Student: Which surface of the target, a DUF4873 domain-containing protein from Mycobacteriaceae, does this nanobody cover? Here are the two starting sequences.
Target: MSEHGTDDDIFDGTAVITAGEFTTESRVRLIGFFNPLDGKFHWQGTIYAKPEGGELRGGTQVIIAVGDTSAQGRITEQTPWGHFSVAGVGAPPYPLSEIELDVAN
Starting nanobody: QVQLVESGGGVVQTGDSLMLSCTVSGHISNIFLMGWFRQTPRKQREFVAAILAKNGNPIYGNSVKGRFTVSRDNAKNMVYLRMNSLKPEDTAVYFCAVLKATITRAGDLKAYKYWGQGTQVTVSS

Modelled complex:
């Protein structure tokens, strides 16, 4: 029985989320994978901030920064728990393992 | 507990460039945003630009996007505003401000608790 890859590329930590003029520190939990259908690295996950306005509504483009690395994503939905789902394509805002880097190339 | 001093204002011509500086001192360890605002008579202070203290990512107001650049020098505790292609409507008193809250709109005046005294920029035709 072959073992398929583990989910070693989860990032769970603090990021800075920016959408237009709105900005916040937030916990995020992000995971990525290479999608062979389009040949690109994809990442997605949850932003745990709960802003009072509509700053993170579905369709909103955001910049997510972890340390010195930033990436653009898009809010896909608000979860039932009041958090926000986000997705992006290309290099993620968190560091990739060497295995993930090989797949992304 | 945070002190801010702007410099670099003056009288310039339409189309000129000018760089404003803000020296930030005091209890600066937990600053989240460093911002630039401007004010003309009879108006509220208008958001110009801000920079995230930790990573240097900028946020711009709509009226200056593409013409102004905000930057920082963490070694000198300075924030800069480079203003290119100046127009008479950019004439204002420019203020540096900082905030420490970690959830905000960058243009929310009430979130900024520490302000400089301002520097006058006058753009003549």
């Amino acid at each position: 029985m072959s073992e398929h890859g583990t989910d070693d590329d989860i990032f769970d930590g603090t990021a800075v989320i920016t959408a237009g003029e709105f900005t916040t520190e937030s916990r995020v939990r992000l995971i990525g994978f290479f999608n062979p259908l389009d040949g690109k690295f994809h990442w997605q996950g949850t932003i745990y901030a709960k802003p009072e306005g509509g700053e993170l509504r579905g369709g909103t483009q955001v910049i997510i920064a972890v340390g010195d690395t930033s990436a653009q994503g898009r809010i896909t939905e608000q979860t039932p728990w009041g958090h926000f789902s986000v997705a992006g394509v290309g290099a993620p805002p968190y560091p990739l393992s060497e295995i993930e880097l090989d797949v992304a190339n | 507990q945070v002190q801010l001093v702007e410099s670099g204002g003056g009288v310039v011509q339409t189309g000129d460039s000018l760089m404003l500086s803000c020296t930030v001192s005091g209890h600066i360890s937990n600053i989240f945003l460093m911002g630039w605002f401007r004010q003309t008579p009879r108006k509220q202070r208008e958001f110009v630009a801000a920079i995230l203290a930790k990573n240097g990512n900028p946020i711009y107001g709509n009226s200056v996007k593409g013409r102004f650049t905000v930057s920082r020098d963490n070694a000198k505790n300075m924030v800069y505003l480079r203003m290119n292609s100046l127009k008479p409507e950019d004439t204002a008193v420019y203020f540096c401000a900082v905030l420490k809250a970690t959830i905000t709109r960058a243009g929310d005046l009430k979130a900024y608790k520490y302000w400089g005294q301002g520097t006058q920029v006058t753009v003549s035709s």

Tutor: It covers a patch of strands and neighbouring loops. The strands supply T14, V16, T18, F22, T23, T24, E25, I63, A65 and S70 of the target; the loops supply G20, E21, E55 and G67. It is a mixed surface, with small nonpolar and hydroxyl side chains, one aromatic ring and several acids. Three binder regions do most of the work. In CDR1, F32 and L33 rest on the V16 to E25 stretch. In CDR2, L52 touches V16, I59 covers T18, E21 and T23, K54 forms a salt bridge with E25, and N57 hydrogen-bonds S70. CDR3 lies along the target from E25 to E21, with T102, T104 and A106 pairing backbone to backbone. The structures are computed, not measured, and so is each effect, which comes from comparing how a structure prediction model scores the interfaces.

Student: Explain what T104V, in the middle of CDR3, does to the binding of the nanobody.

Tutor: It is predicted to impair binding severely, so T104 stays. In the starting design, T104 pairs with the target's T23 through backbone atoms alone. With V104 the model no longer settles on a pose it trusts. Valine is close to threonine in size and leaves the backbone intact, so the contacts don't explain so large a loss.

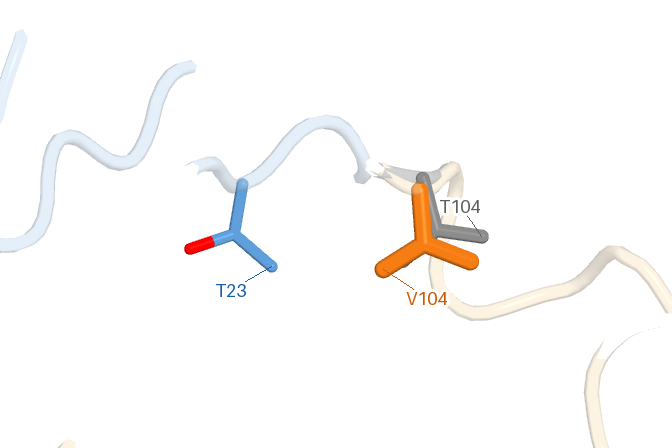
Close-up of T104V near the target's T23, with the old side chain in gray, the new one in orange and the target in blue. Dashes in these pictures mark polar contacts in a single prediction; the text goes by what most predictions agree on, which may be fewer bonds.

Student: I'm curious whether L52I, in CDR2, leaves the target bound more firmly than the running best does.

Tutor: Yes, more firmly, by the prediction, and I52 is carried forward. L52 lies against the target's V16, and I52 does the same. Both side chains are nonpolar and equal in size, which suits a valine neighbour. The contacts don't show why isoleucine does better; its different branching may simply fit more closely.

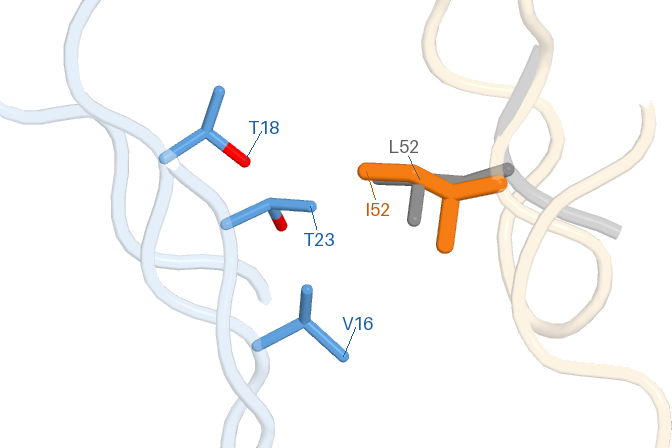
Close-up of L52I with the target's V16, T18 and T23.

Student: If we make T102S and A106V together, one near each end of the CDR3 stretch, do we lose affinity?

Tutor: Yes, predicted affinity falls a long way, and both mutations are dropped. T102 had backbone hydrogen bonds to T24 and E25 and side-chain contact with E25, while A106 paired with E21 through its backbone. None of this can be relied on in the variant, whose modelled pose is uncertain. Serine is smaller than threonine and valine bulkier than alanine, but the pair can't tell us which change does the harm.

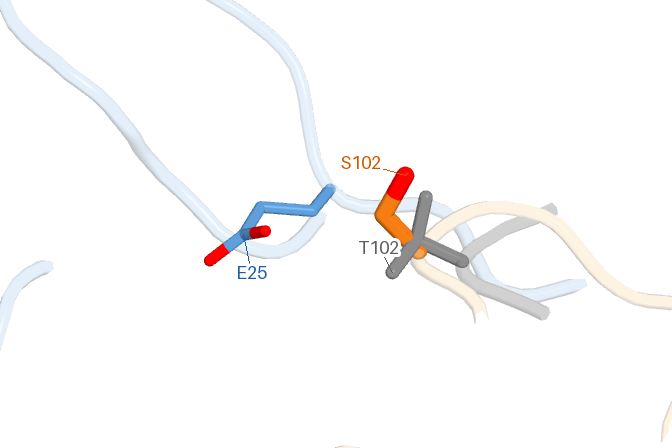
Close-up of T102S with the target's E25.

Student: Explain what N55L in CDR2 does to binding when T104H in CDR3 comes with it.

Tutor: Together they are predicted to impair binding severely, so the running best stands. N55 touched the target's A65, and T104 held T23 by its backbone. The model finds no dependable placement for L55 or H104. Both new side chains are larger than the old ones, so crowding is possible, but the blame can't be divided.

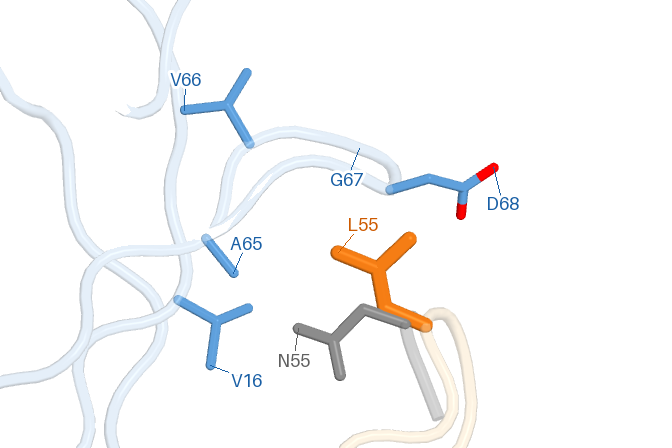
N55L laid onto the earlier design's pose, with the target's V16, A65, V66, G67 and D68.

Student: Does R105N, in CDR3, leave the target bound more firmly than the running best does?

Tutor: No, far less firmly, the model predicts, and R105 is kept. That arginine only grazes the target's E21, F22 and E55 here, yet replacing it costs the model its trust in the pose. Asparagine is shorter and uncharged, so it may lose a favourable attraction to the nearby acids. Such light contacts don't fully account for the size of the drop.

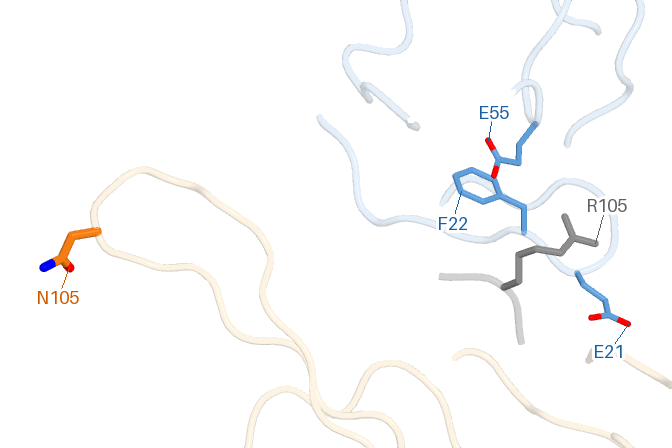
R105N laid onto the earlier design's pose, with the target's E21, F22 and E55.

Student: If we make N55V in CDR2 and T104V in CDR3 together, do we lose affinity?

Tutor: No, we are predicted to gain it, and both mutations are carried forward. N55 touched only A65; V55 reaches V16 as well. V104 keeps the backbone pairing with T23. A nonpolar side chain plausibly suits V16 and A65 better than a polar one. Still, N55V was never tried alone, so the gain belongs to the pair. T104V failed earlier, before L52I was in place, so its effect seems to depend on its surroundings.

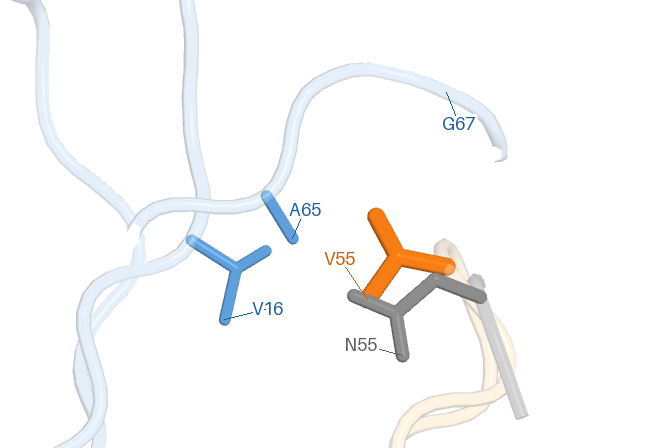
Close-up of N55V with the target's V16, A65 and G67.

Student: Explain what V104E and D108E, both in CDR3, do to binding.

Tutor: They are predicted to impair it severely, and neither is kept. V104 was pairing with T23 through its backbone, while D108 had no steady contact with the target. The variant has no trustworthy pose. E104 puts a longer, charged side chain where a compact nonpolar one sat, which may be the trouble, though D108E was changed at the same time.

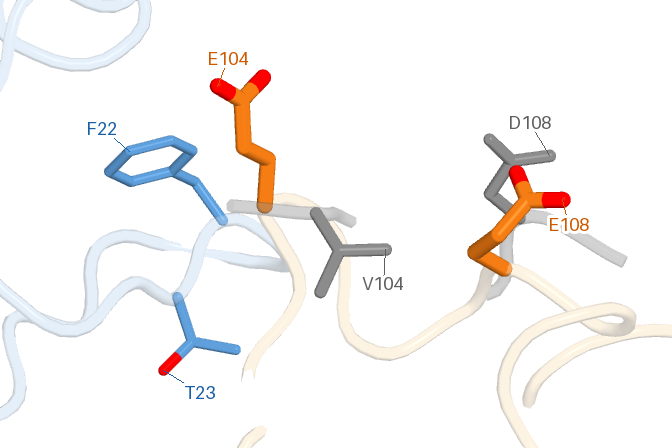
Close-up of V104E and D108E with the target's F22 and T23.

Student: Would K54Y in CDR2, joined by A106K in CDR3, leave the target bound more firmly than the running best does?

Tutor: No, much less firmly, according to the prediction, so K54 and A106 stay. K54 made a salt bridge with the target's E25, which an uncharged tyrosine can't replace. A106 paired with E21 by its backbone, and lysine there is far larger than alanine. Either change could upset the pose, which the model can no longer place with confidence.

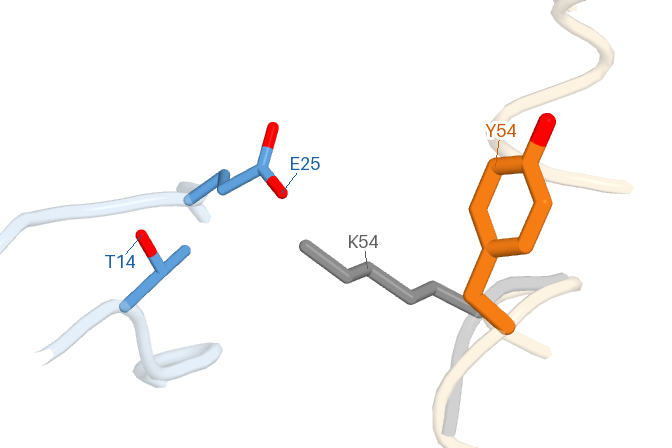
K54Y laid onto the earlier design's pose, with the target's T14 and E25.

Student: If we make V104H and R105S, neighbours in CDR3, do we lose affinity?

Tutor: Yes, a large predicted loss, and the running best is unchanged. V104 held T23 through its backbone. R105, in the current design, lies against E55 and forms a salt bridge with it. Serine is too short and has no charge to keep that bridge, a likely part of the cost. Histidine is also bulkier than valine, so the two effects stay tangled, and the variant's pose is unreliable.

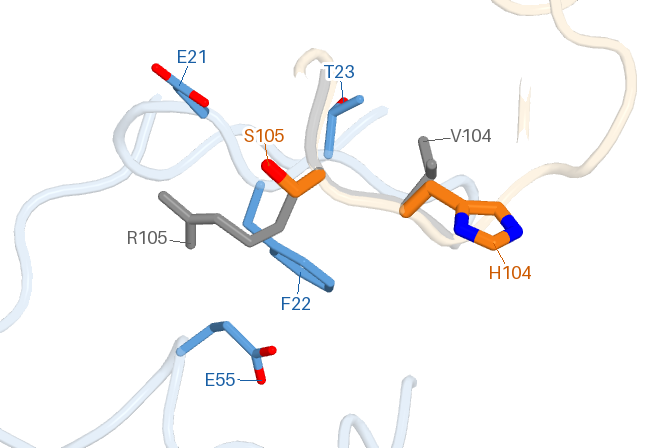
Close-up of V104H and R105S with the target's E21, F22, T23 and E55.

Student: Explain what A106L, a single CDR3 mutation, does to binding.

Tutor: It is predicted to impair binding severely, and A106 remains. The alanine pairs with the target's E21 backbone to backbone, and with L106 the model loses any firm idea of the pose. Since only this residue changed, the loss is its own. Leucine's extra bulk probably doesn't fit where the chains run so close together.

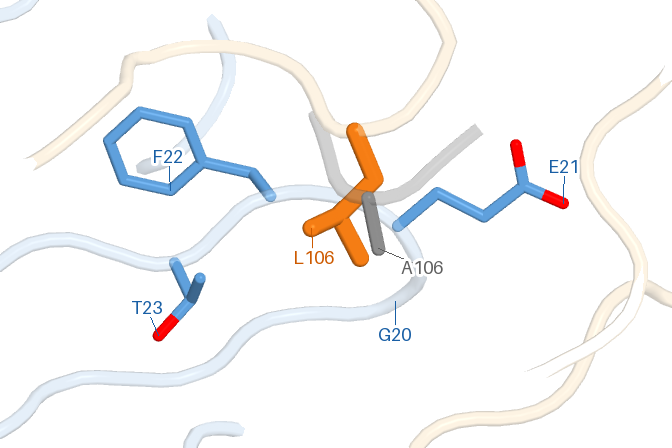
Close-up of A106L with the target's G20, E21, F22 and T23.

Student: Now that V55 and V104 are in place, does R105N leave the target bound more firmly than the running best does?

Tutor: No, less firmly, the model predicts, so R105 stays. This time the pose holds. R105's salt bridge with E55 is gone; N105 instead rests on F22 and hydrogen-bonds its backbone through the side chain. The backbone hydrogen bond from the binder's G107 to E21 also disappears. The new contacts seem not to repay the lost charge pairing.

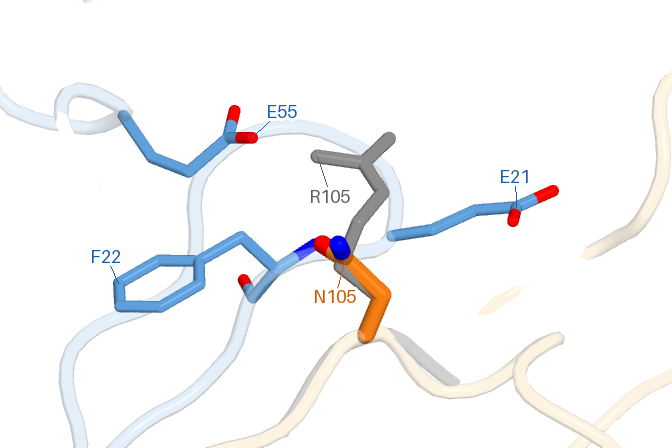
Close-up of R105N in the updated design, with the target's E21, F22 and E55.

Student: If we make I103T in CDR3, do we lose affinity?

Tutor: No, we are predicted to gain it, and T103 is carried forward. I103 lay against F22 and T24. T103 keeps both contacts and adds a hydrogen bond to T24. Nearby, the binder's F32 now touches E25 and R105 touches F22. A side chain that is part nonpolar, part hydroxyl plausibly suits a neighbourhood of phenylalanine and threonine.

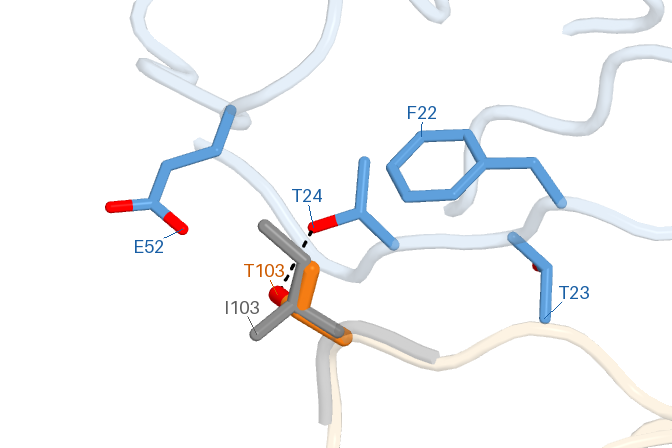
Close-up of I103T with the target's F22, T23, T24 and E52.

Student: Explain what V104Y in CDR3 does to binding.

Tutor: It is predicted to impair binding severely, and V104 is retained. The valine's listed contact is its backbone pairing with T23, and with Y104 no pose earns the model's confidence. Tyrosine is much larger, so crowding beside the paired strands is a reasonable inference.

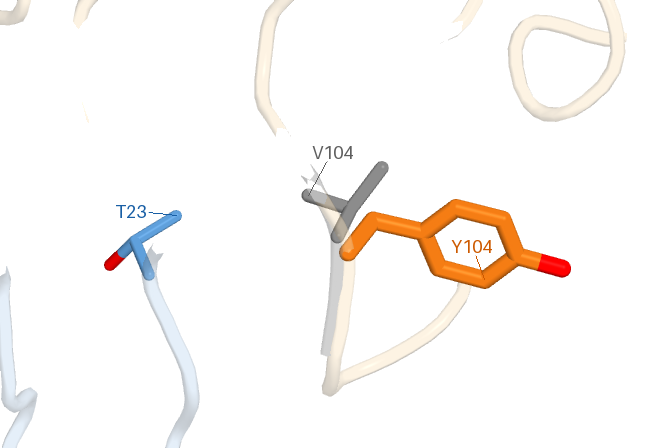
Close-up of V104Y with the target's T23.

Student: Does I59W, in CDR2, leave the target bound more firmly than the running best does?

Tutor: No, less firmly, by the prediction, so I59 stays. W59 still covers T18, E21 and T23, and its side chain gains a hydrogen bond to the backbone of G20. But the binder's F47 loses E21, N57 loses its hydrogen bond to S70, and R105 trades F22 for E21. The large ring system probably pushes its neighbours out of place.

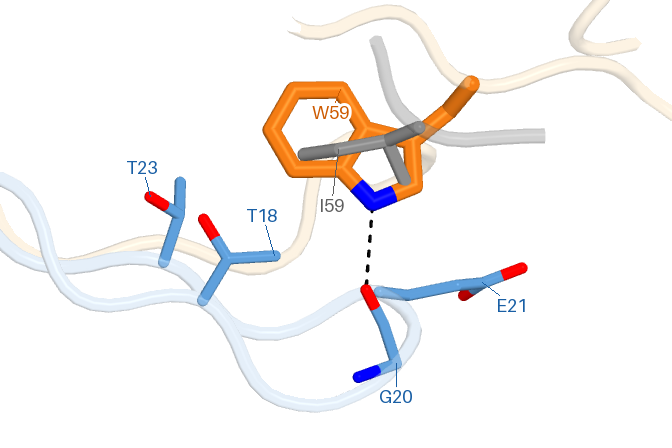
Close-up of I59W with the target's T18, G20, E21 and T23.

Student: If we make K54S in CDR2, do we lose affinity?

Tutor: No, predicted affinity is about the same. With no gain to show, the running best keeps K54. The lysine's salt bridge with E25 is lost, and S54 just brushes V16 and E25. Perhaps that bridge adds little overall, because charged groups give up contact with water to form it.

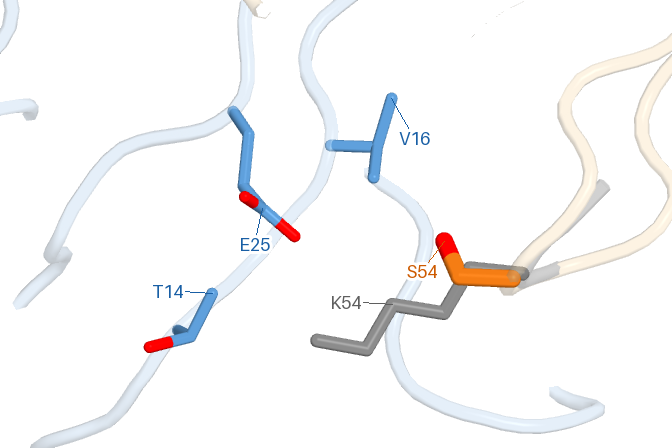
Close-up of K54S with the target's T14, V16 and E25.

Student: Explain what K54S does to binding when N57I, also in CDR2, is added.

Tutor: Together they are predicted to leave binding about unchanged, so neither is carried forward. The salt bridge with E25 and N57's hydrogen bond to S70 both go. In return, I57 lies against A65, and the binder's I52 now reaches T23. New nonpolar contact may offset the lost polar ones.

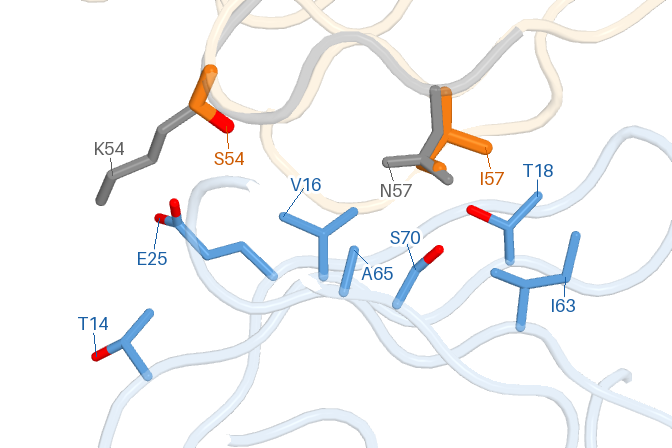
Close-up of N57I and K54S with the target's T14, V16, T18, E25, I63, A65 and S70.

Student: Which design is the overall best, then?

Tutor: The one carrying L52I, N55V, T104V and I103T, predicted to bind far better than the starting design. Whether it really binds is unknown.
Final nanobody: QVQLVESGGGVVQTGDSLMLSCTVSGHISNIFLMGWFRQTPRKQREFVAAIIAKVGNPIYGNSVKGRFTVSRDNAKNMVYLRMNSLKPEDTAVYFCAVLKATTVRAGDLKAYKYWGQGTQVTVSS

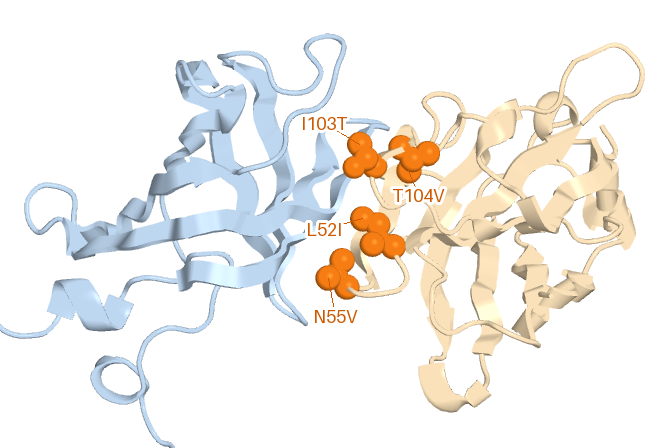
The whole final complex, with the target in pale blue, the binder in pale orange and the side chains that differ from the start as orange spheres.

Student: So what does this target want from a binder?

Tutor: The predictions favor a CDR3 that pairs closely with the target's E21 to E25 stretch and keeps its side chains compact there. At 106, keep alanine: leucine alone fails, and valine and lysine fail in company. At 104, valine works in the final setting, while tyrosine fails alone and histidine and glutamate fail alongside other changes. At 103, threonine suits F22 and T24. At 105, keep arginine's positive charge for E55; asparagine loses out in both settings tried.

In CDR2, the predictions favor compact nonpolar side chains facing V16 and A65: isoleucine at 52 and, less certainly because it arrived with T104V, valine at 55. Isoleucine at 59 is preferred to tryptophan, which disturbs its neighbours. Positions 54 and 57 look more forgiving: serine can replace K54, and isoleucine can join it at 57, with little predicted change. K54Y failed only in company with A106K, so tyrosine at 54 remains an open question. Above all, avoid bulk where the backbones pair, and don't count on one new hydrogen bond to pay for contacts lost around it.